Scientist: Our target is a response regulator from Cyanobacteriota, possibly just one domain of it, and the binder is a nanobody.

Target sequence: MTSDQETGSEPPIRILLIEDNEANRGLLEDYLIYQGYSVLALGVGIGFDRALETFQPQVVLLDLRLPDIDGCEILEQMQRHSEWCRVPVIVVSARAFMTDQQNALSLGARRYLVKPIRLAELLQAIQAELIE

Starting nanobody: EVQLVESGGGLVQPGGSLRLSCAASGFTLRSYIMSWVRQAPGKGLEWIGRILGRGLTTYNPSLKSLVTISRDNSKNTLYLQMNSLRAEDTATYYCARREYAGGEYDYWGQGTTVTVSS

Structure prediction before any mutation:
Amino acid sequence: MTSDQETGSEPPIRILLIEDNEANRGLLEDYLIYQGYSVLALGVGIGFDRALETFQPQVVLLDLRLPDIDGCEILEQMQRHSEWCRVPVIVVSARAFMTDQQNALSLGARRYLVKPIRLAELLQAIQAELIE
Amino acid sequence: EVQLVESGGGLVQPGGSLRLSCAASGFTLRSYIMSWVRQAPGKGLEWIGRILGRGLTTYNPSLKSLVTISRDNSKNTLYLQMNSLRAEDTATYYCARREYAGGEYDYWGQGTTVTVSS
């Protein structure tokens, strides 16, 4: 095996991040880029469908509380869509009650992480959804 | 002991098809990001495509219409289907493993050689 194992044409794995808090959005985006992902970050829910079509993420990180639409509506629309239903969604939310978690999972979310997030836990959840 | 063994190479005529295999041992393919990479004589490495543990594939845009990557988890074997082969596809084909999205490929097979010639 050569030491020059160049795969420079290989595109990074893509994450769509939907998070309304500017500081949290920037921190998560910077962290995930540092970890080798390509990230598209949205501060509102409007436009998520265009992002899915054009960016074609392999994982979505979704805050349920968004200023313009309910994140559960995004989950429902993705679950009904023939292509987007296959994209794993990890919910990241301040809503900590079990009923909120159960509802999101029933709408198709693969995982539910309660804020504040440990960044290592987020990274492991993303890696698990890429593998499993 | 982690091991990757490619097979299925050989001589094929232009326009032909060929399926390469990569038999993995010492680890479960499904738990890793797997890629096919090729090296034409006298050239550098060219990435062909990858498959994630969930089965999602991504391909080099220049090869997308010619190749398909698949996996049989029960045989722990990765496949590369190649169609409409041309002389420029003559190369040694490798499979490679990496654990993390930002990580390096840590294990490579010895390669299998495909020669496309009339």

Numbering runs sequentially along each chain, not by an antibody scheme. Where is the site?

Colleague: It spans the target's acidic N-terminal loop, its C-terminal end and nearby loops. Binder Arg50 and Arg98 form salt bridges with target Glu10, while CDR2 lies against target Gln58, Glu129 and Leu130. All structures and outcomes here are computed, not measured.

Scientist: The first step changes arginine 54 to tyrosine and threonine 58 to aspartate, both in CDR2. What happens?

Colleague: Predicted binding is stronger, so both mutations carry forward. Tyr54 gives up a salt bridge to target Glu129, but packs against Pro88 and removes a positive charge near Arg110. Binder Asp58 keeps the hydrogen bond to target Gln58 and adds a salt bridge to Arg14. Either mutation could be responsible.

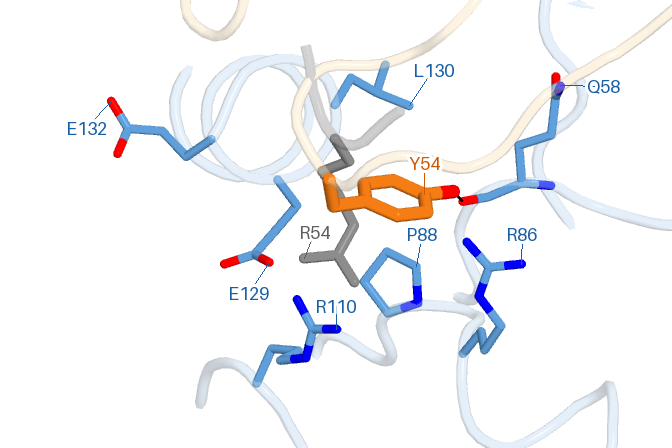
Arginine 54 (gray) to tyrosine (orange), with target residues including Pro88, Arg110 and Glu129 in blue. Throughout, dashed lines are the polar contacts of just the one model drawn; the description keeps to bonds found in a majority of the models.

Scientist: What about glycine 55 to aspartate, leucine 56 to tryptophan and aspartate 58 to valine, all in CDR2?

Colleague: That is a far poorer predicted binder than the best design so far, with no reliable placement on the target. Valine cannot keep the salt bridge to target Arg14, and the other mutations may disturb contacts with target Arg86 and Gln58.

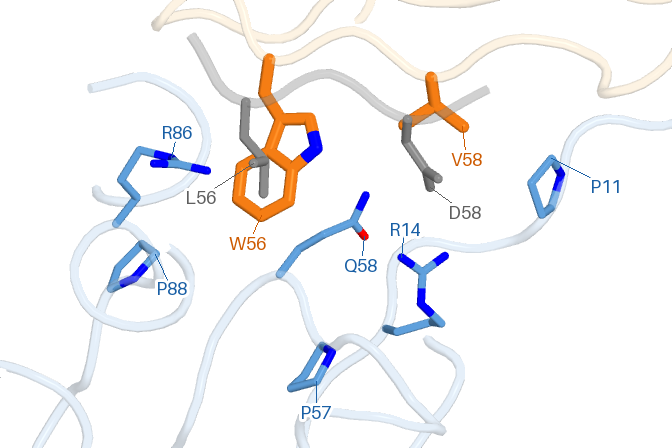
Leucine 56 to tryptophan and aspartate 58 to valine, near target Arg14, Gln58 and Arg86.

Scientist: And arginine 98 to glutamine, in CDR3?

Colleague: Predicted binding is much weaker, and the pose is uncertain. Glutamine can hydrogen-bond but is neutral, which suggests that the charge pairing with target Glu10 matters.

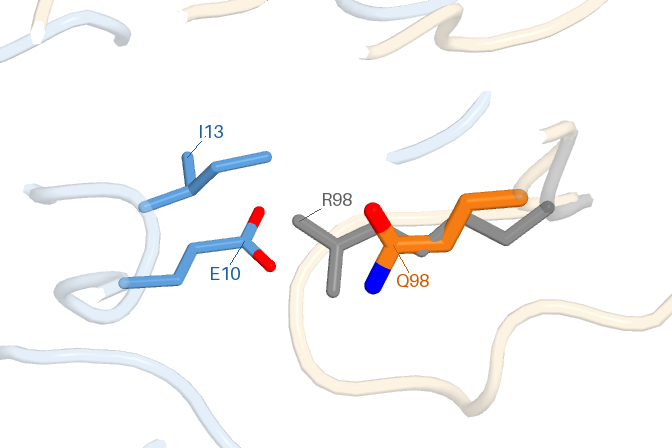
Arginine 98 to glutamine, laid onto the earlier pose beside target Glu10 and Ile13.

Scientist: How does tyrosine 100 to phenylalanine fare, in the same loop?

Colleague: Predicted binding is essentially unchanged, and tyrosine stays. Both rings rest against target Gln127, so the hydroxyl seems dispensable.

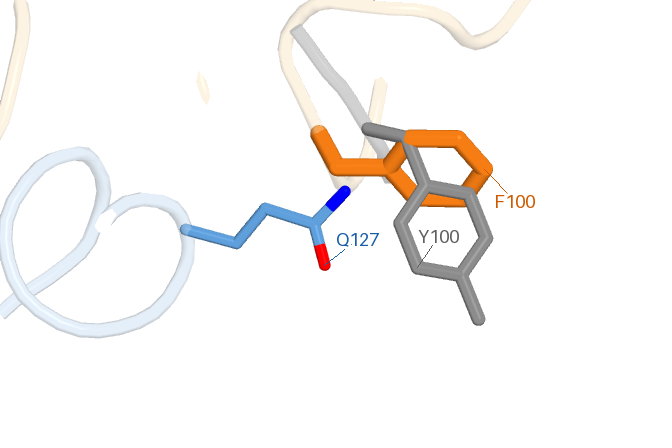
Tyrosine 100 to phenylalanine, beside target Gln127.

Scientist: This step spans all three CDRs: arginine 30 to serine, glycine 53 to alanine and glutamate 99 to aspartate.

Colleague: It gives a poorer predicted binder. Beforehand, binder Gly53 shares a backbone hydrogen bond with target Leu130, while binder Arg30 and Glu99 only graze the target's C-terminus. The variant has no dependable pose, so the contacts don't identify a cause.

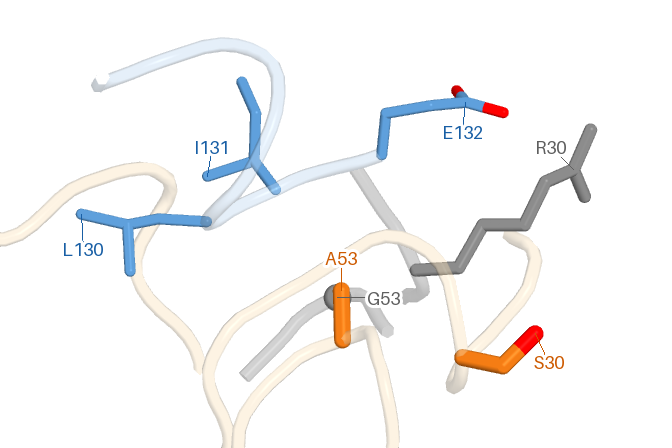
Glycine 53 to alanine and arginine 30 to serine, near target Leu130, Ile131 and Glu132.

Scientist: What does arginine 50 to glycine do in CDR2?

Colleague: It makes predicted binding far weaker. Besides pairing with target Glu10, the arginine hydrogen-bonds to the backbone of Pro11 and lies against Ile13. Glycine has no side chain for these jobs, which probably explains why no convincing pose emerges.

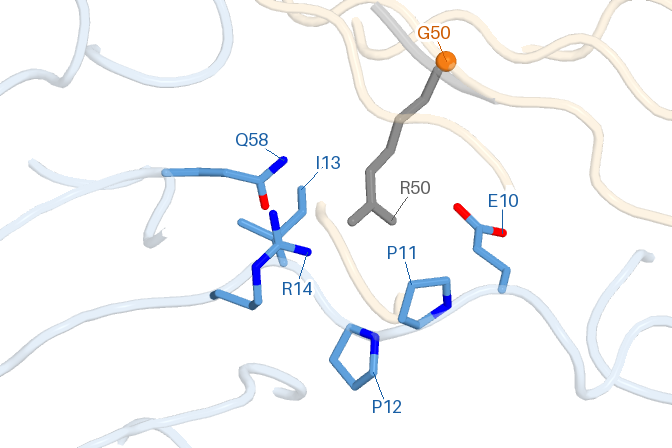
Arginine 50 to glycine, laid onto the earlier pose near target Glu10, Pro11 and Ile13.

Scientist: And glycine 53 to alanine by itself?

Colleague: That is a better predicted binder and becomes the best design so far. Ala53 keeps the backbone hydrogen bond and adds packing against target Leu130 and Ile131, plausibly because a methyl suits those nonpolar neighbours. Binder Arg30 gains a backbone hydrogen bond to target Glu132, while binder Tyr54 trades several contacts for one with target Arg110. The earlier triple's loss therefore probably involves its other mutations.

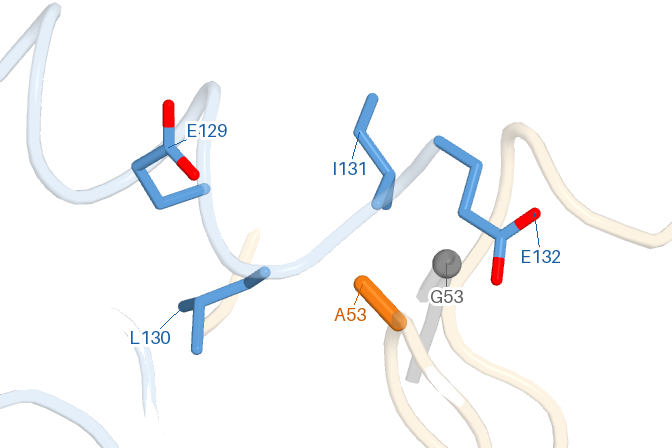
Glycine 53 to alanine, beside target Leu130 and Ile131.

Scientist: What about serine 31 to tryptophan, in CDR1?

Colleague: Predicted binding is weaker. Either side chain only brushes target Ile131 and Glu132, and binder Tyr54 gains packing against the latter, so the contacts don't explain the decline.

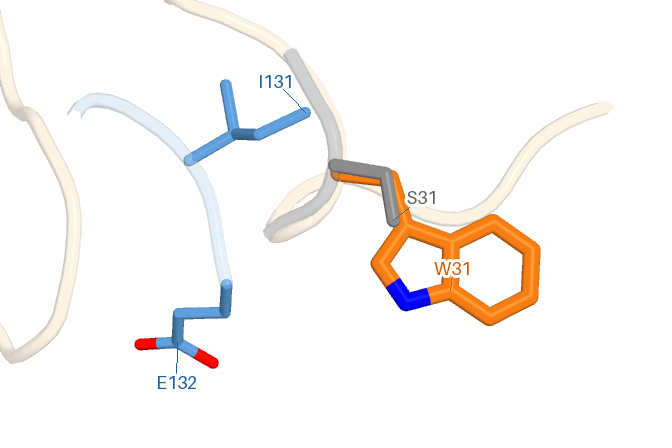
Serine 31 to tryptophan, near target Ile131 and Glu132.

Scientist: Next come tyrosine 54 to arginine and, in CDR3, alanine 101 to serine and glutamate 104 to threonine.

Colleague: Predicted binding is much stronger, and all three are kept. Arg54 regains its salt bridge to target Glu129 and hydrogen-bonds to the backbones of Arg86 and Glu129. Ser101 loses alanine's contacts with target Ile13, Tyr37 and Gln127. Thr104 packs against target Gln5, where glutamate hardly engaged the target, and shedding a negative charge near this acidic loop may help. Binder Ser35 and Trp47 also gain hydrogen bonds to target Glu10. No single mutation can take the credit.

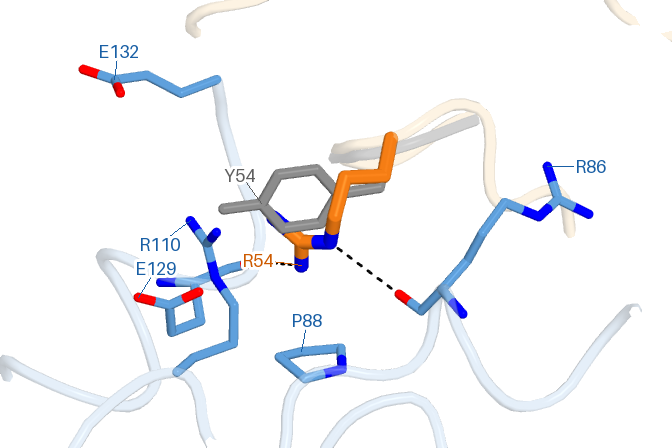
Tyrosine 54 to arginine, among target Arg86, Pro88, Arg110 and Glu129.

Scientist: How about arginine 30 to serine with aspartate 58 to tyrosine?

Colleague: The pair makes a far poorer predicted binder, without a trustworthy pose. Binder Arg30 holds target Glu132 through its backbone, which serine could in principle do, whereas tyrosine cannot replace the charge facing target Arg14. Still, Ser30 appears in an earlier losing step, so either may contribute.

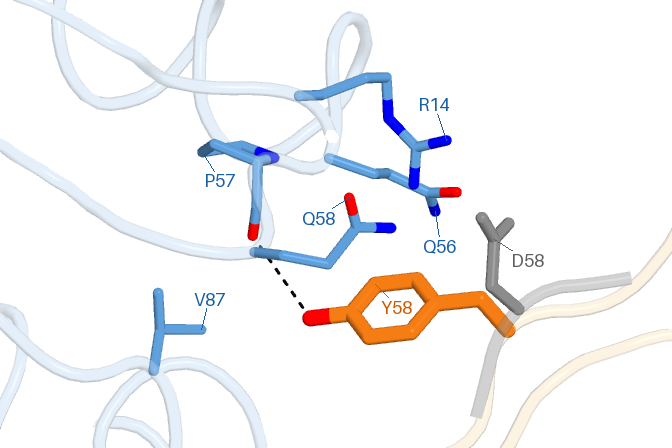
Aspartate 58 to tyrosine, near target Arg14 and Gln58.

Scientist: And isoleucine 33 to proline, in CDR1, with alanine 53 to leucine?

Colleague: Predicted binding is far weaker, and the placement is unresolved. Binder Ile33 sits against target Ile13 and Leu130. Proline may lose that packing and distort the backbone, while leucine may crowd the spot where alanine meets target Ile131.

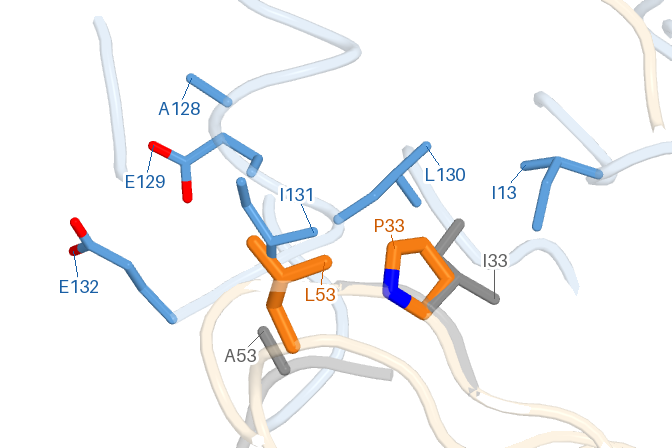
Alanine 53 to leucine and isoleucine 33 to proline, laid onto the earlier pose near target Ile13, Leu130 and Ile131.

Scientist: What comes of leucine 56 to tryptophan, glutamate 99 to lysine and tyrosine 105 to asparagine?

Colleague: A poorer predicted binder. Trp56 swaps contact with target Arg86 for Gln58, Val87 and Pro88. Lys99 removes a like charge near target Asp4 but finds no steady partner. In CDR3, Asn105 still hydrogen-bonds to target Glu10, yet loses tyrosine's packing along Gln5, Thr7 and Glu10 and its backbone bond to Gln5. Those losses may outweigh the gains.

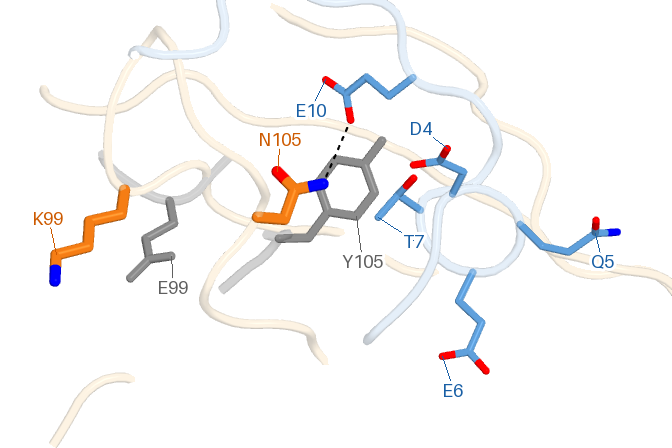
Tyrosine 105 to asparagine and glutamate 99 to lysine, near target Asp4, Gln5, Thr7 and Glu10.

Scientist: What about alanine 53 to histidine?

Colleague: Predicted binding is much weaker, with no settled pose. Since alanine improves on glycine, and leucine features in a large loss, the space beside target Leu130 and Ile131 seems to fit a methyl and little more.

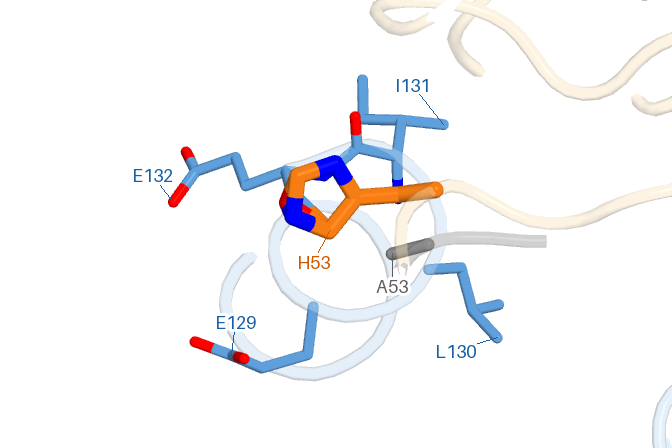
Alanine 53 to histidine, beside target Leu130 and Ile131.

Scientist: And leucine 52 to threonine with aspartate 58 to alanine, both in CDR2?

Colleague: That is a much poorer predicted binder, and it cannot be placed reliably. Threonine offers less nonpolar surface than leucine to target Ile13 and Gln58. Alanine can form neither the salt bridge to target Arg14 nor a side-chain hydrogen bond to Gln58. Both losses could matter.

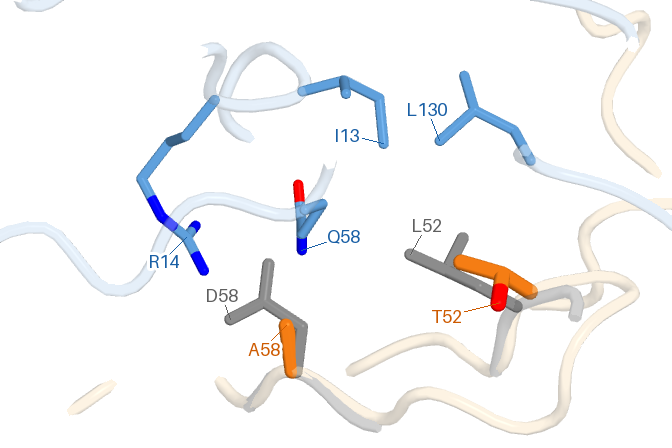
Aspartate 58 to alanine and leucine 52 to threonine, laid onto the earlier pose near target Ile13, Arg14 and Gln58.

Scientist: How do tyrosine 32 to methionine, in CDR1, and arginine 50 to leucine fare?

Colleague: Together they leave predicted binding far weaker. Either residue at 32 merely skims target Ile131. Leu50 hardly reaches the target, losing the salt bridge to Glu10 and hydrogen bonds to the Pro11 and Pro12 backbones. As with glycine there, the missing arginine is the likely cause.

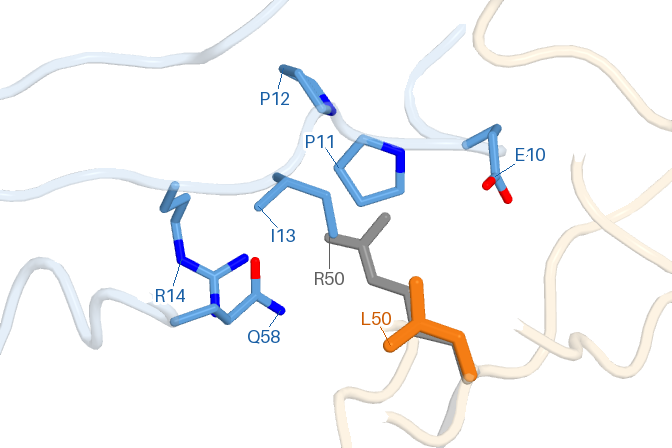
Arginine 50 to leucine, near target Glu10, Pro11, Pro12 and Ile13.

Scientist: And serine 35 to glycine, in CDR1?

Colleague: It is a far poorer predicted binder. The serine's hydrogen bond to target Glu10 disappears, as does the one from binder Trp47, and binder Tyr105 loses contact with target Thr7. This small hydroxyl appears to support a wider network.

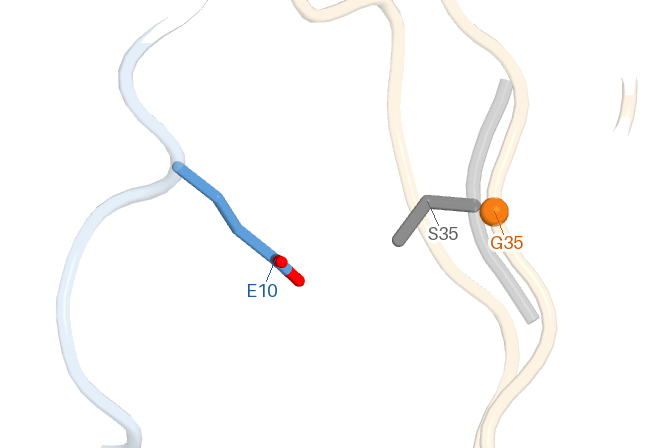
Serine 35 to glycine, beside target Glu10.

Scientist: Which design is best overall?

Colleague: The one from the ninth step, a far better predicted binder than the start, with a confidently modelled interface. It carries glycine 53 to alanine, threonine 58 to aspartate, alanine 101 to serine and glutamate 104 to threonine, with Arg54 restored.

Final nanobody: EVQLVESGGGLVQPGGSLRLSCAASGFTLRSYIMSWVRQAPGKGLEWIGRILARGLTDYNPSLKSLVTISRDNSKNTLYLQMNSLRAEDTATYYCARREYSGGTYDYWGQGTTVTVSS

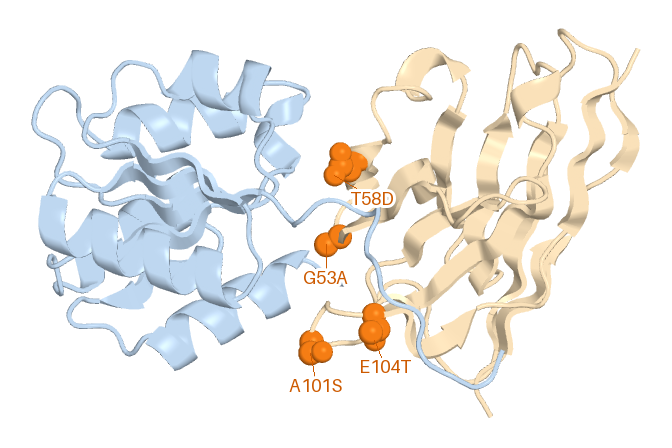
The final complex, with the target pale blue, the binder pale orange and side chains that differ from the start as orange spheres.

Scientist: So what does this target want from a binder?

Colleague: The predictions favor surrounding target Glu10 with positive charges and hydrogen-bond donors: binder Arg50, Arg98 and Ser35, supported by aromatic Trp47 and Tyr105. They also favor a small alanine at 53, against the target's C-terminal end. Combined mutations suggest, less firmly, aspartate at 58 facing target Arg14, arginine at 54 facing target Glu129, nonpolar side chains at 33 and 52, and a neutral one at 104. They argue against bulk at 53, tryptophan at 31, losing the acid at 58, and stripping target Glu10 of its partners.